Biochemist: What are the sequences?

Structural biologist: The target is a Trm112 family protein from Planctomycetota: MLDATLLNLLACPETKQSLRVASQVLVDAVNAAIERGELVNRASRKVERPVETLLIREDNEIAYPVWDDIPTLLIDEGIYIGRFVNQLSKSDRSS

The starting binder is a nanobody: DVQLQASGGGSVQAGGSLRLSCVASQNIDNFGAMGWYRQVPGSQRERVALIIWEVIVYAGSVEGRFTISRDNAKNSIYLQMNNLKPEDSAVYYCKAIIRSSYWGQGTQVTVSS

Numbering is sequential along each chain, with no antibody scheme. All structures and binding outcomes here come from computation, and none from measurement.

Biochemist: What is the site like?

Structural biologist: It is mostly hydrophobic. The target offers helical L6, L9 and I75, and loop residues including M1, P13, I70 through L74, and the acidic D3 and D68. The binder covers much of this with CDR2, while its CDR3 reaches target M1, D68 and I70, and its framework R47 forms a salt bridge with target D3. Each candidate is compared with the reference, the best design so far, initially the starting nanobody.

Biochemist: What does F31Y+W53G do?

Structural biologist: It is predicted to destabilize the complex greatly, leaving no reliable binding pose. Binder F31, in CDR1, has no steady target contact, whereas W53, in CDR2, lies against target T72, L73 and L74. Losing that broad ring is the likelier cause.

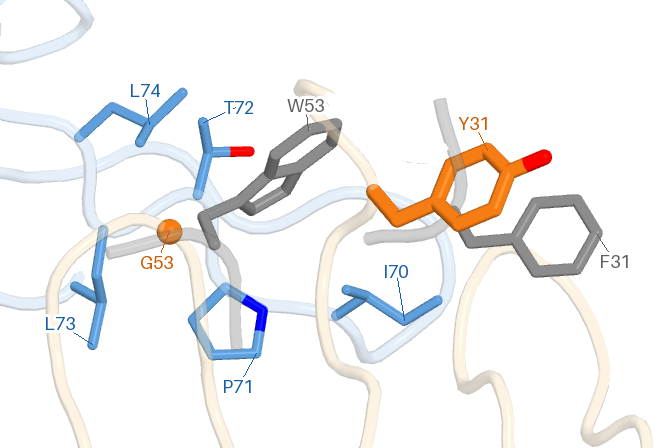
F31Y+W53G near target I70 through L74, with old side chains gray, new ones orange and target residues blue. Here and below, any dashes link polar atoms that lie close in one sampled model; the description keeps to bonds found in a majority of the models.

Biochemist: And V55W+V57E?

Structural biologist: The prediction is strong destabilization, with no dependable pose. In CDR2, V55 meets target P13 and L73, and V57 meets target L9. Tryptophan may be too bulky, and glutamate would put a charge against a leucine.

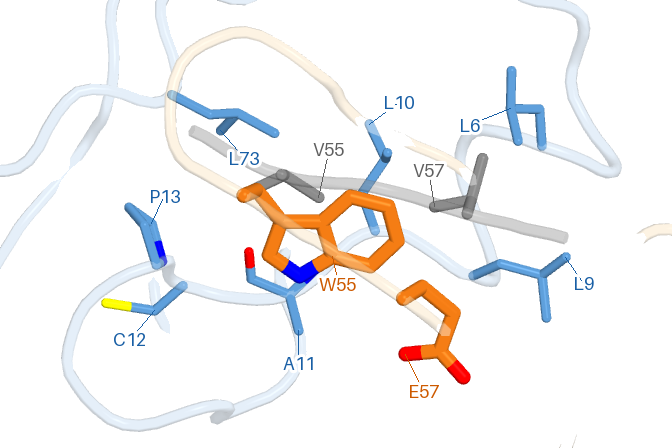
V55W+V57E near target L9, P13 and L73.

Biochemist: What about V57F+Y58F?

Structural biologist: This pair is also predicted to destabilize the complex severely, and its placement is uncertain. Binder Y58 only grazes target L9, while V57 rests on it. Phenylalanine at 57 keeps the hydrophobic character but may not fit the space.

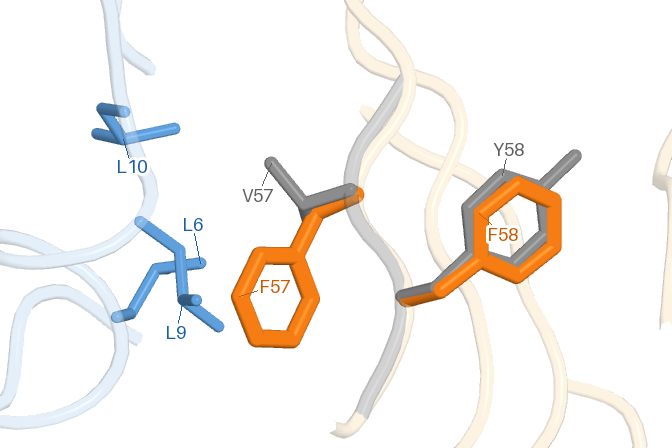
V57F+Y58F, overlaid on the earlier pose, near target L6, L9 and L10.

Biochemist: How does V55L+I98G fare?

Structural biologist: The modelled complex is far less stable, with no trustworthy pose. Leucine could crowd target P13 and L73, where valine sat. Binder I98 merely brushes target D68 and I70, but glycine there might loosen CDR3.

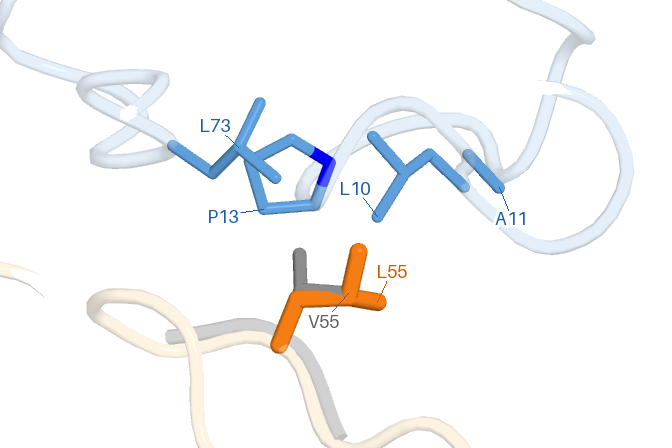
V55L, overlaid on the earlier pose, near target P13 and L73.

Biochemist: Next, W53R+V57Y?

Structural biologist: Large destabilization is predicted, and the binder finds no definite position. Arginine is probably a poor substitute for a flat ring against target T72 through L74, and tyrosine brings bulk to the valine's spot on target L9.

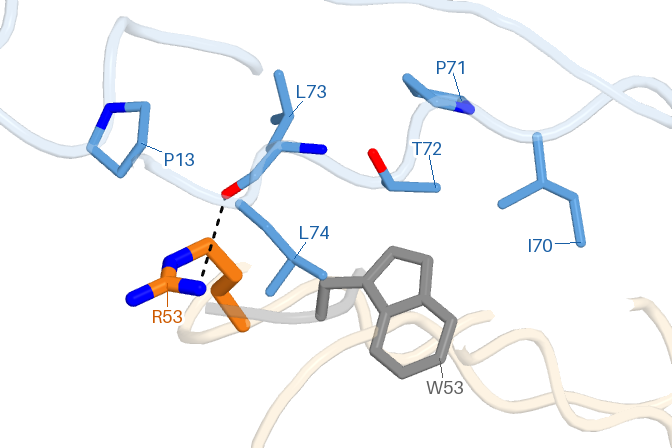
W53R near target T72, L73 and L74.

Biochemist: What happens with L50W+E54M?

Structural biologist: They are predicted to destabilize the complex sharply, with no credible pose. In CDR2, L50 contacts target L6, where tryptophan may lack room. E54 lies against target L74, makes a backbone-to-backbone hydrogen bond with L73, and hydrogen-bonds to the backbone of I75. Methionine could keep the main-chain pairing but cannot stand in for a carboxylate.

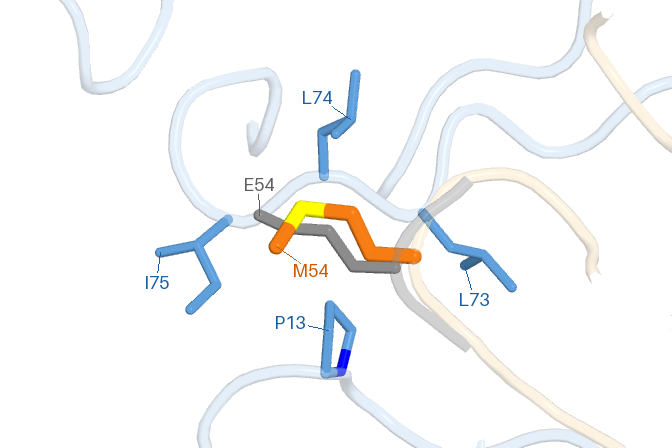
E54M, overlaid on the earlier pose, near target L73, L74 and I75.

Biochemist: And I52L+W53G?

Structural biologist: Predicted stability drops steeply, and the pose is unresolved. Binder I52 nestles among target M1, L6, P71 and L73, so leucine's different branching could matter. Removing the neighboring tryptophan might be enough by itself, though.

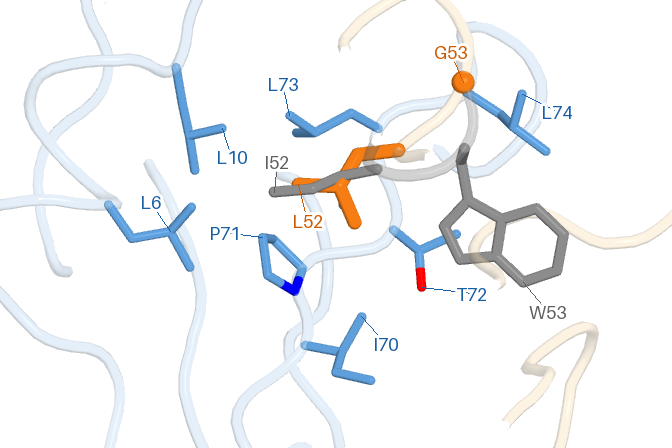
I52L+W53G near target L6 and P71 through L74.

Biochemist: What of I98S+R99K?

Structural biologist: This candidate is predicted to stabilize the complex, and becomes the reference. In CDR3, S98 skims target D68 and I70 as isoleucine did, and K99 keeps arginine's contact with target D68, a positive side chain beside an acidic one. Binder A33 and I52 lose their close contact with target M1. These contacts don't explain the gain, and neither replacement can be credited separately.

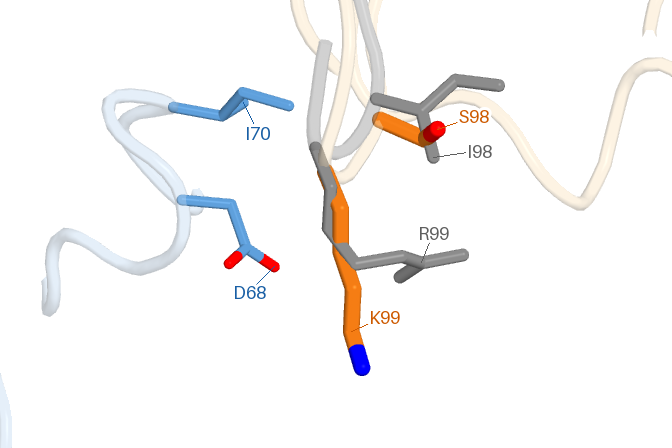
I98S+R99K near target D68 and I70.

Biochemist: On that background, A33G+L50F?

Structural biologist: The model has it greatly destabilizing the complex, with no settled pose. Binder A33, in CDR1, now only grazes target M1 and I70, though glycine could make that loop more flexible. Phenylalanine puts a rigid ring where L50 fitted against target L6.

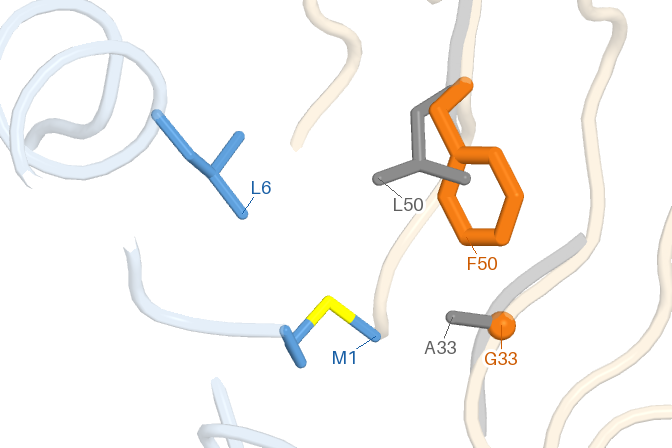
A33G+L50F, overlaid on the earlier pose, near target M1 and L6.

Biochemist: And V57L+S98T?

Structural biologist: It is predicted to destabilize the complex, though less drastically, and a pose survives. Binder L57 still meets target L9, and T98 still brushes target D68 and I70, but binder I52 loses target L6. Perhaps the longer leucine nudges CDR2 out of place.

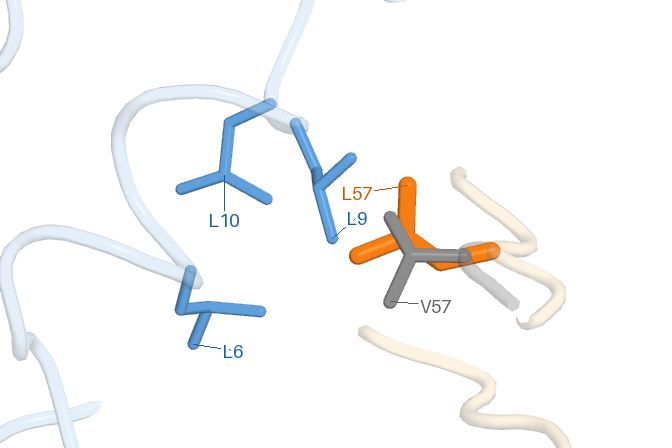
V57L near target L6, L9 and L10.

Biochemist: How about L50Y+K99R?

Structural biologist: Severe destabilization is expected, without a reliable pose. Arginine at 99 already sat against target D68 in the starting design, so suspicion falls on tyrosine, another aromatic ring in place of the leucine facing target L6.

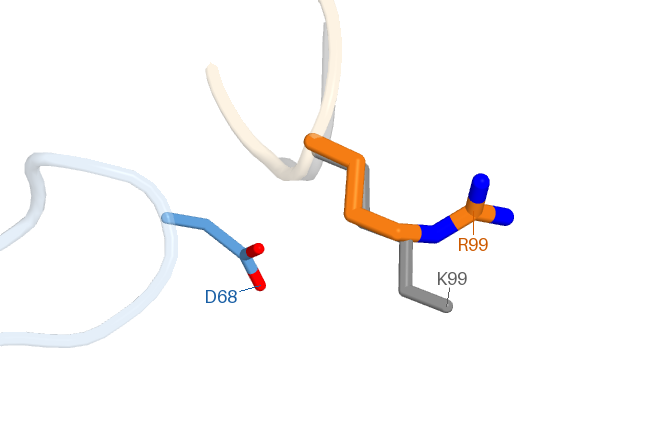
K99R, overlaid on the earlier pose, near target D68.

Biochemist: What does I52Q+V57T give?

Structural biologist: A complex predicted to be far less stable, with uncertain placement. Glutamine brings an amide among target L6, P71 and L73, and threonine, though shaped like valine, brings a hydroxyl to target L9. Burying those polar groups is probably costly.

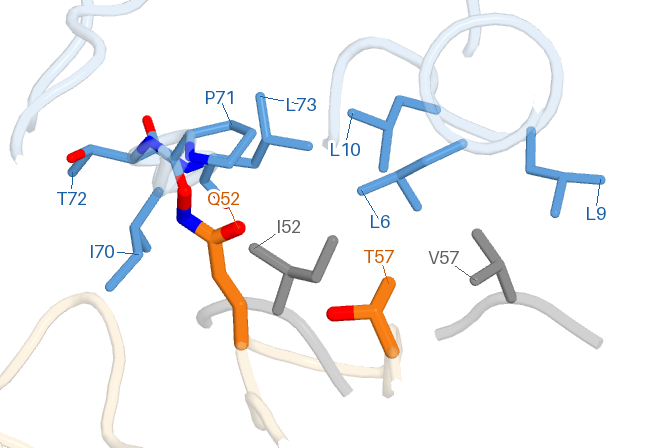
I52Q+V57T near target L6, L9, P71 and L73.

Biochemist: And W53G+I56T?

Structural biologist: These replacements are predicted to destabilize the complex heavily, and no clear pose emerges. Binder I56 has no steady target contact. W53G has now fared this way with three different partners, which points to the tryptophan's cover of target T72 through L74.

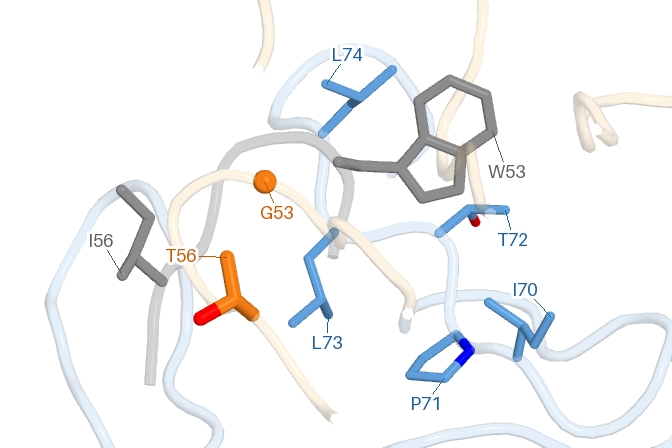
W53G+I56T near target T72, L73 and L74.

Biochemist: What about A33L+V57M?

Structural biologist: Again the prediction is major destabilization and an undefined pose. Both side chains grow, at 33 beside target M1 and I70, and at 57 against target L9. Either could hold the surfaces apart.

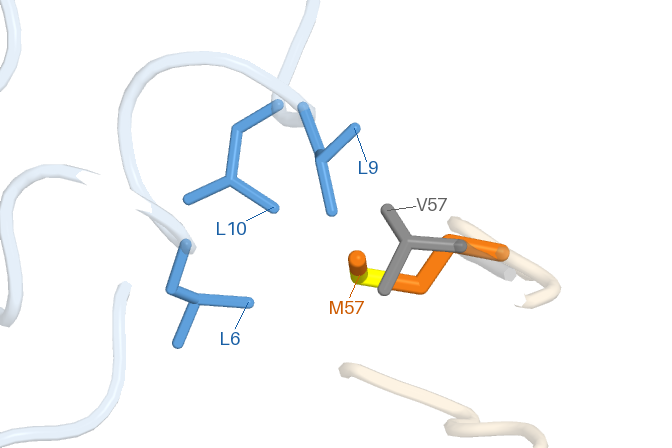
V57M near target L6, L9 and L10.

Biochemist: Then I52A+V55L?

Structural biologist: The computed complex is greatly destabilized, with no convincing pose. Alanine would leave a gap among target L6, P71 and L73, while leucine changes the shape presented to target P13 and L73. Being nonpolar seems insufficient without a close fit.

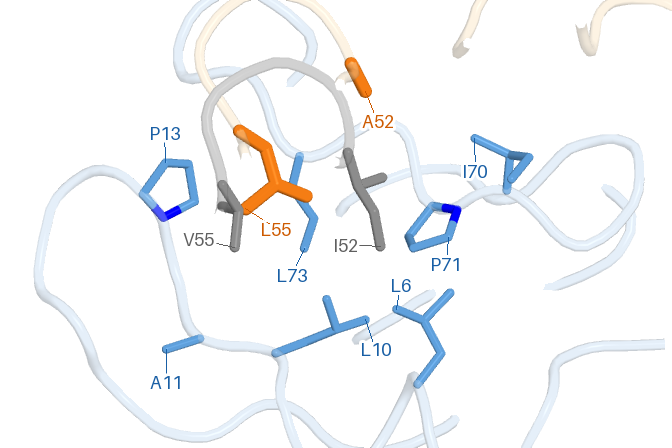
I52A+V55L near target L6, P13, P71 and L73.

Biochemist: How does G32H+S98T come out?

Structural biologist: It is predicted to destabilize the complex badly, with no dependable placement. T98 was compatible with a pose earlier, so histidine is the stronger suspect. Binder G32 just skirts target I70, and a ring there might collide or reshape CDR1.

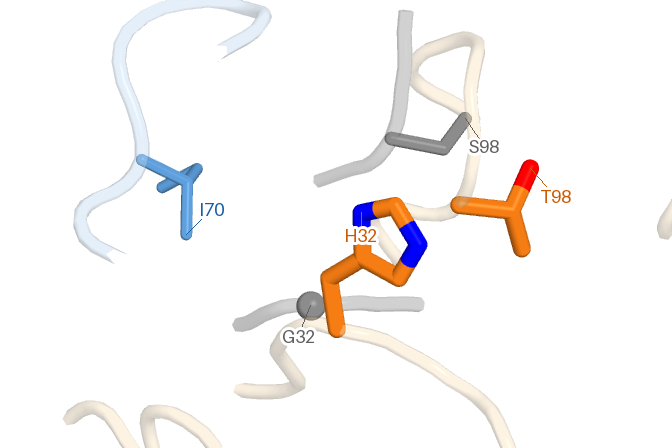
G32H+S98T near target I70.

Biochemist: And E54H+V55A?

Structural biologist: A large loss of stability is predicted, and the pose becomes unreliable. Histidine may disturb the glutamate's hydrogen bonding with target L73 and I75, and alanine offers less surface than valine to target P13 and L73.

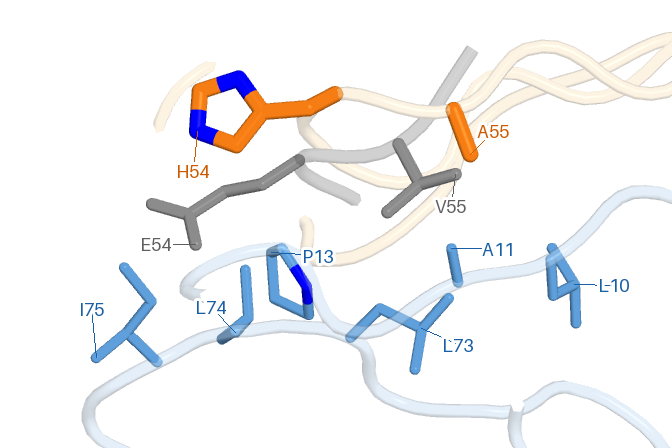
E54H+V55A near target P13, L73, L74 and I75.

Biochemist: What does Y58H+I97L do?

Structural biologist: It is predicted to leave stability about unchanged, so the reference stays. Binder H58 grazes target L9 as tyrosine did, and L97, in CDR3, keeps isoleucine's contacts with target M1 and I70. Both positions appear to allow some variation.

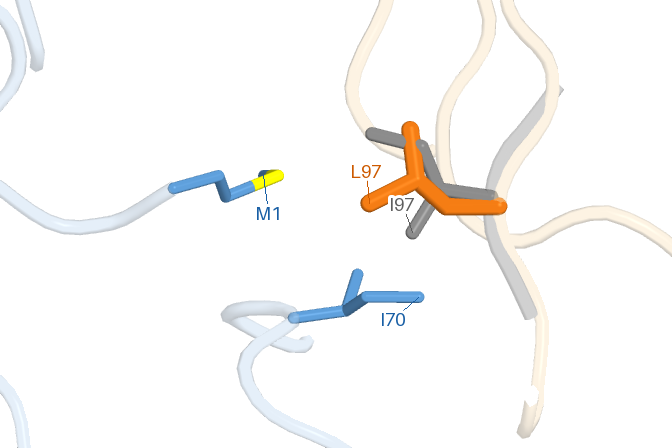
I97L near target M1 and I70.

Biochemist: And L50M+I97W?

Structural biologist: This pair is predicted to stabilize the complex and is carried forward. Binder M50 keeps target L6 and also reaches target M1, while W97 lies against target M1 and I70. Binder A33 regains target M1 too. Flexible methionine and broad tryptophan plausibly enclose that residue better, though their contributions cannot be separated.

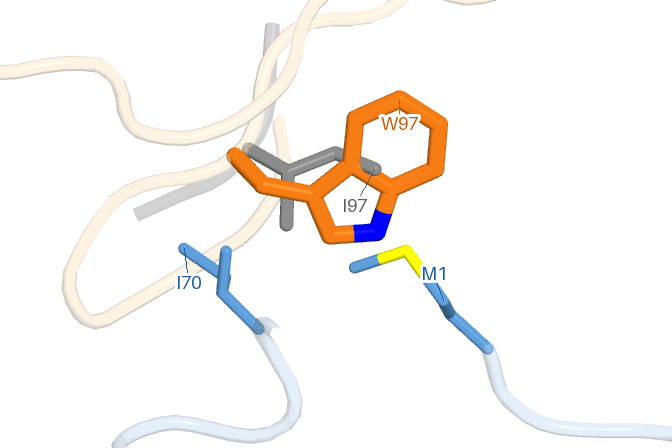
I97W near target M1 and I70.

Biochemist: Which design is best overall?

Structural biologist: The one carrying L50M+I97W+I98S+R99K. It is predicted to form a far more stable complex than the starting nanobody, with a confidently modelled interface.

Its sequence is: DVQLQASGGGSVQAGGSLRLSCVASQNIDNFGAMGWYRQVPGSQRERVAMIIWEVIVYAGSVEGRFTISRDNAKNSIYLQMNNLKPEDSAVYYCKAWSKSSYWGQGTQVTVSS

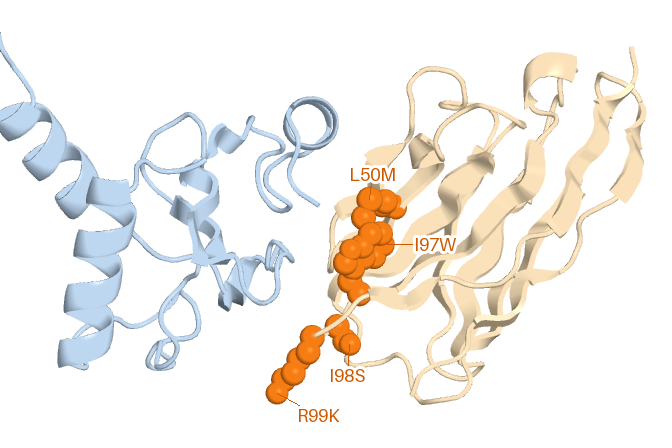
The whole final complex, with the target pale blue, the binder pale orange and side chains that differ from the start as orange spheres.

Biochemist: So what does this target want from a binder?

Structural biologist: The predictions favor a closely fitted, mostly hydrophobic CDR2. That means I52 among target L6, P71 and L73, a broad W53 over target T72 through L74, and compact valines at 55, against target P13 and L73, and at 57, against target L9 and L10. Polar anchors come from E54, hydrogen-bonded to the target backbone at L73 and I75, and R47, paired with target D3.

Around target M1, they favor a small A33, a flexible M50 that also meets target L6, and a large hydrophobic W97 that also meets target I70. S98 and K99 are favored as a pair, though neither is a main contact in the final model.

They argue against aromatic rings at 50, bulk at 32 or 33, removing the ring at 53 or the glutamate at 54, and changing the size, shape or polarity of 52, 55 and 57. Every replacement came with a partner, so these single-position preferences remain inferences.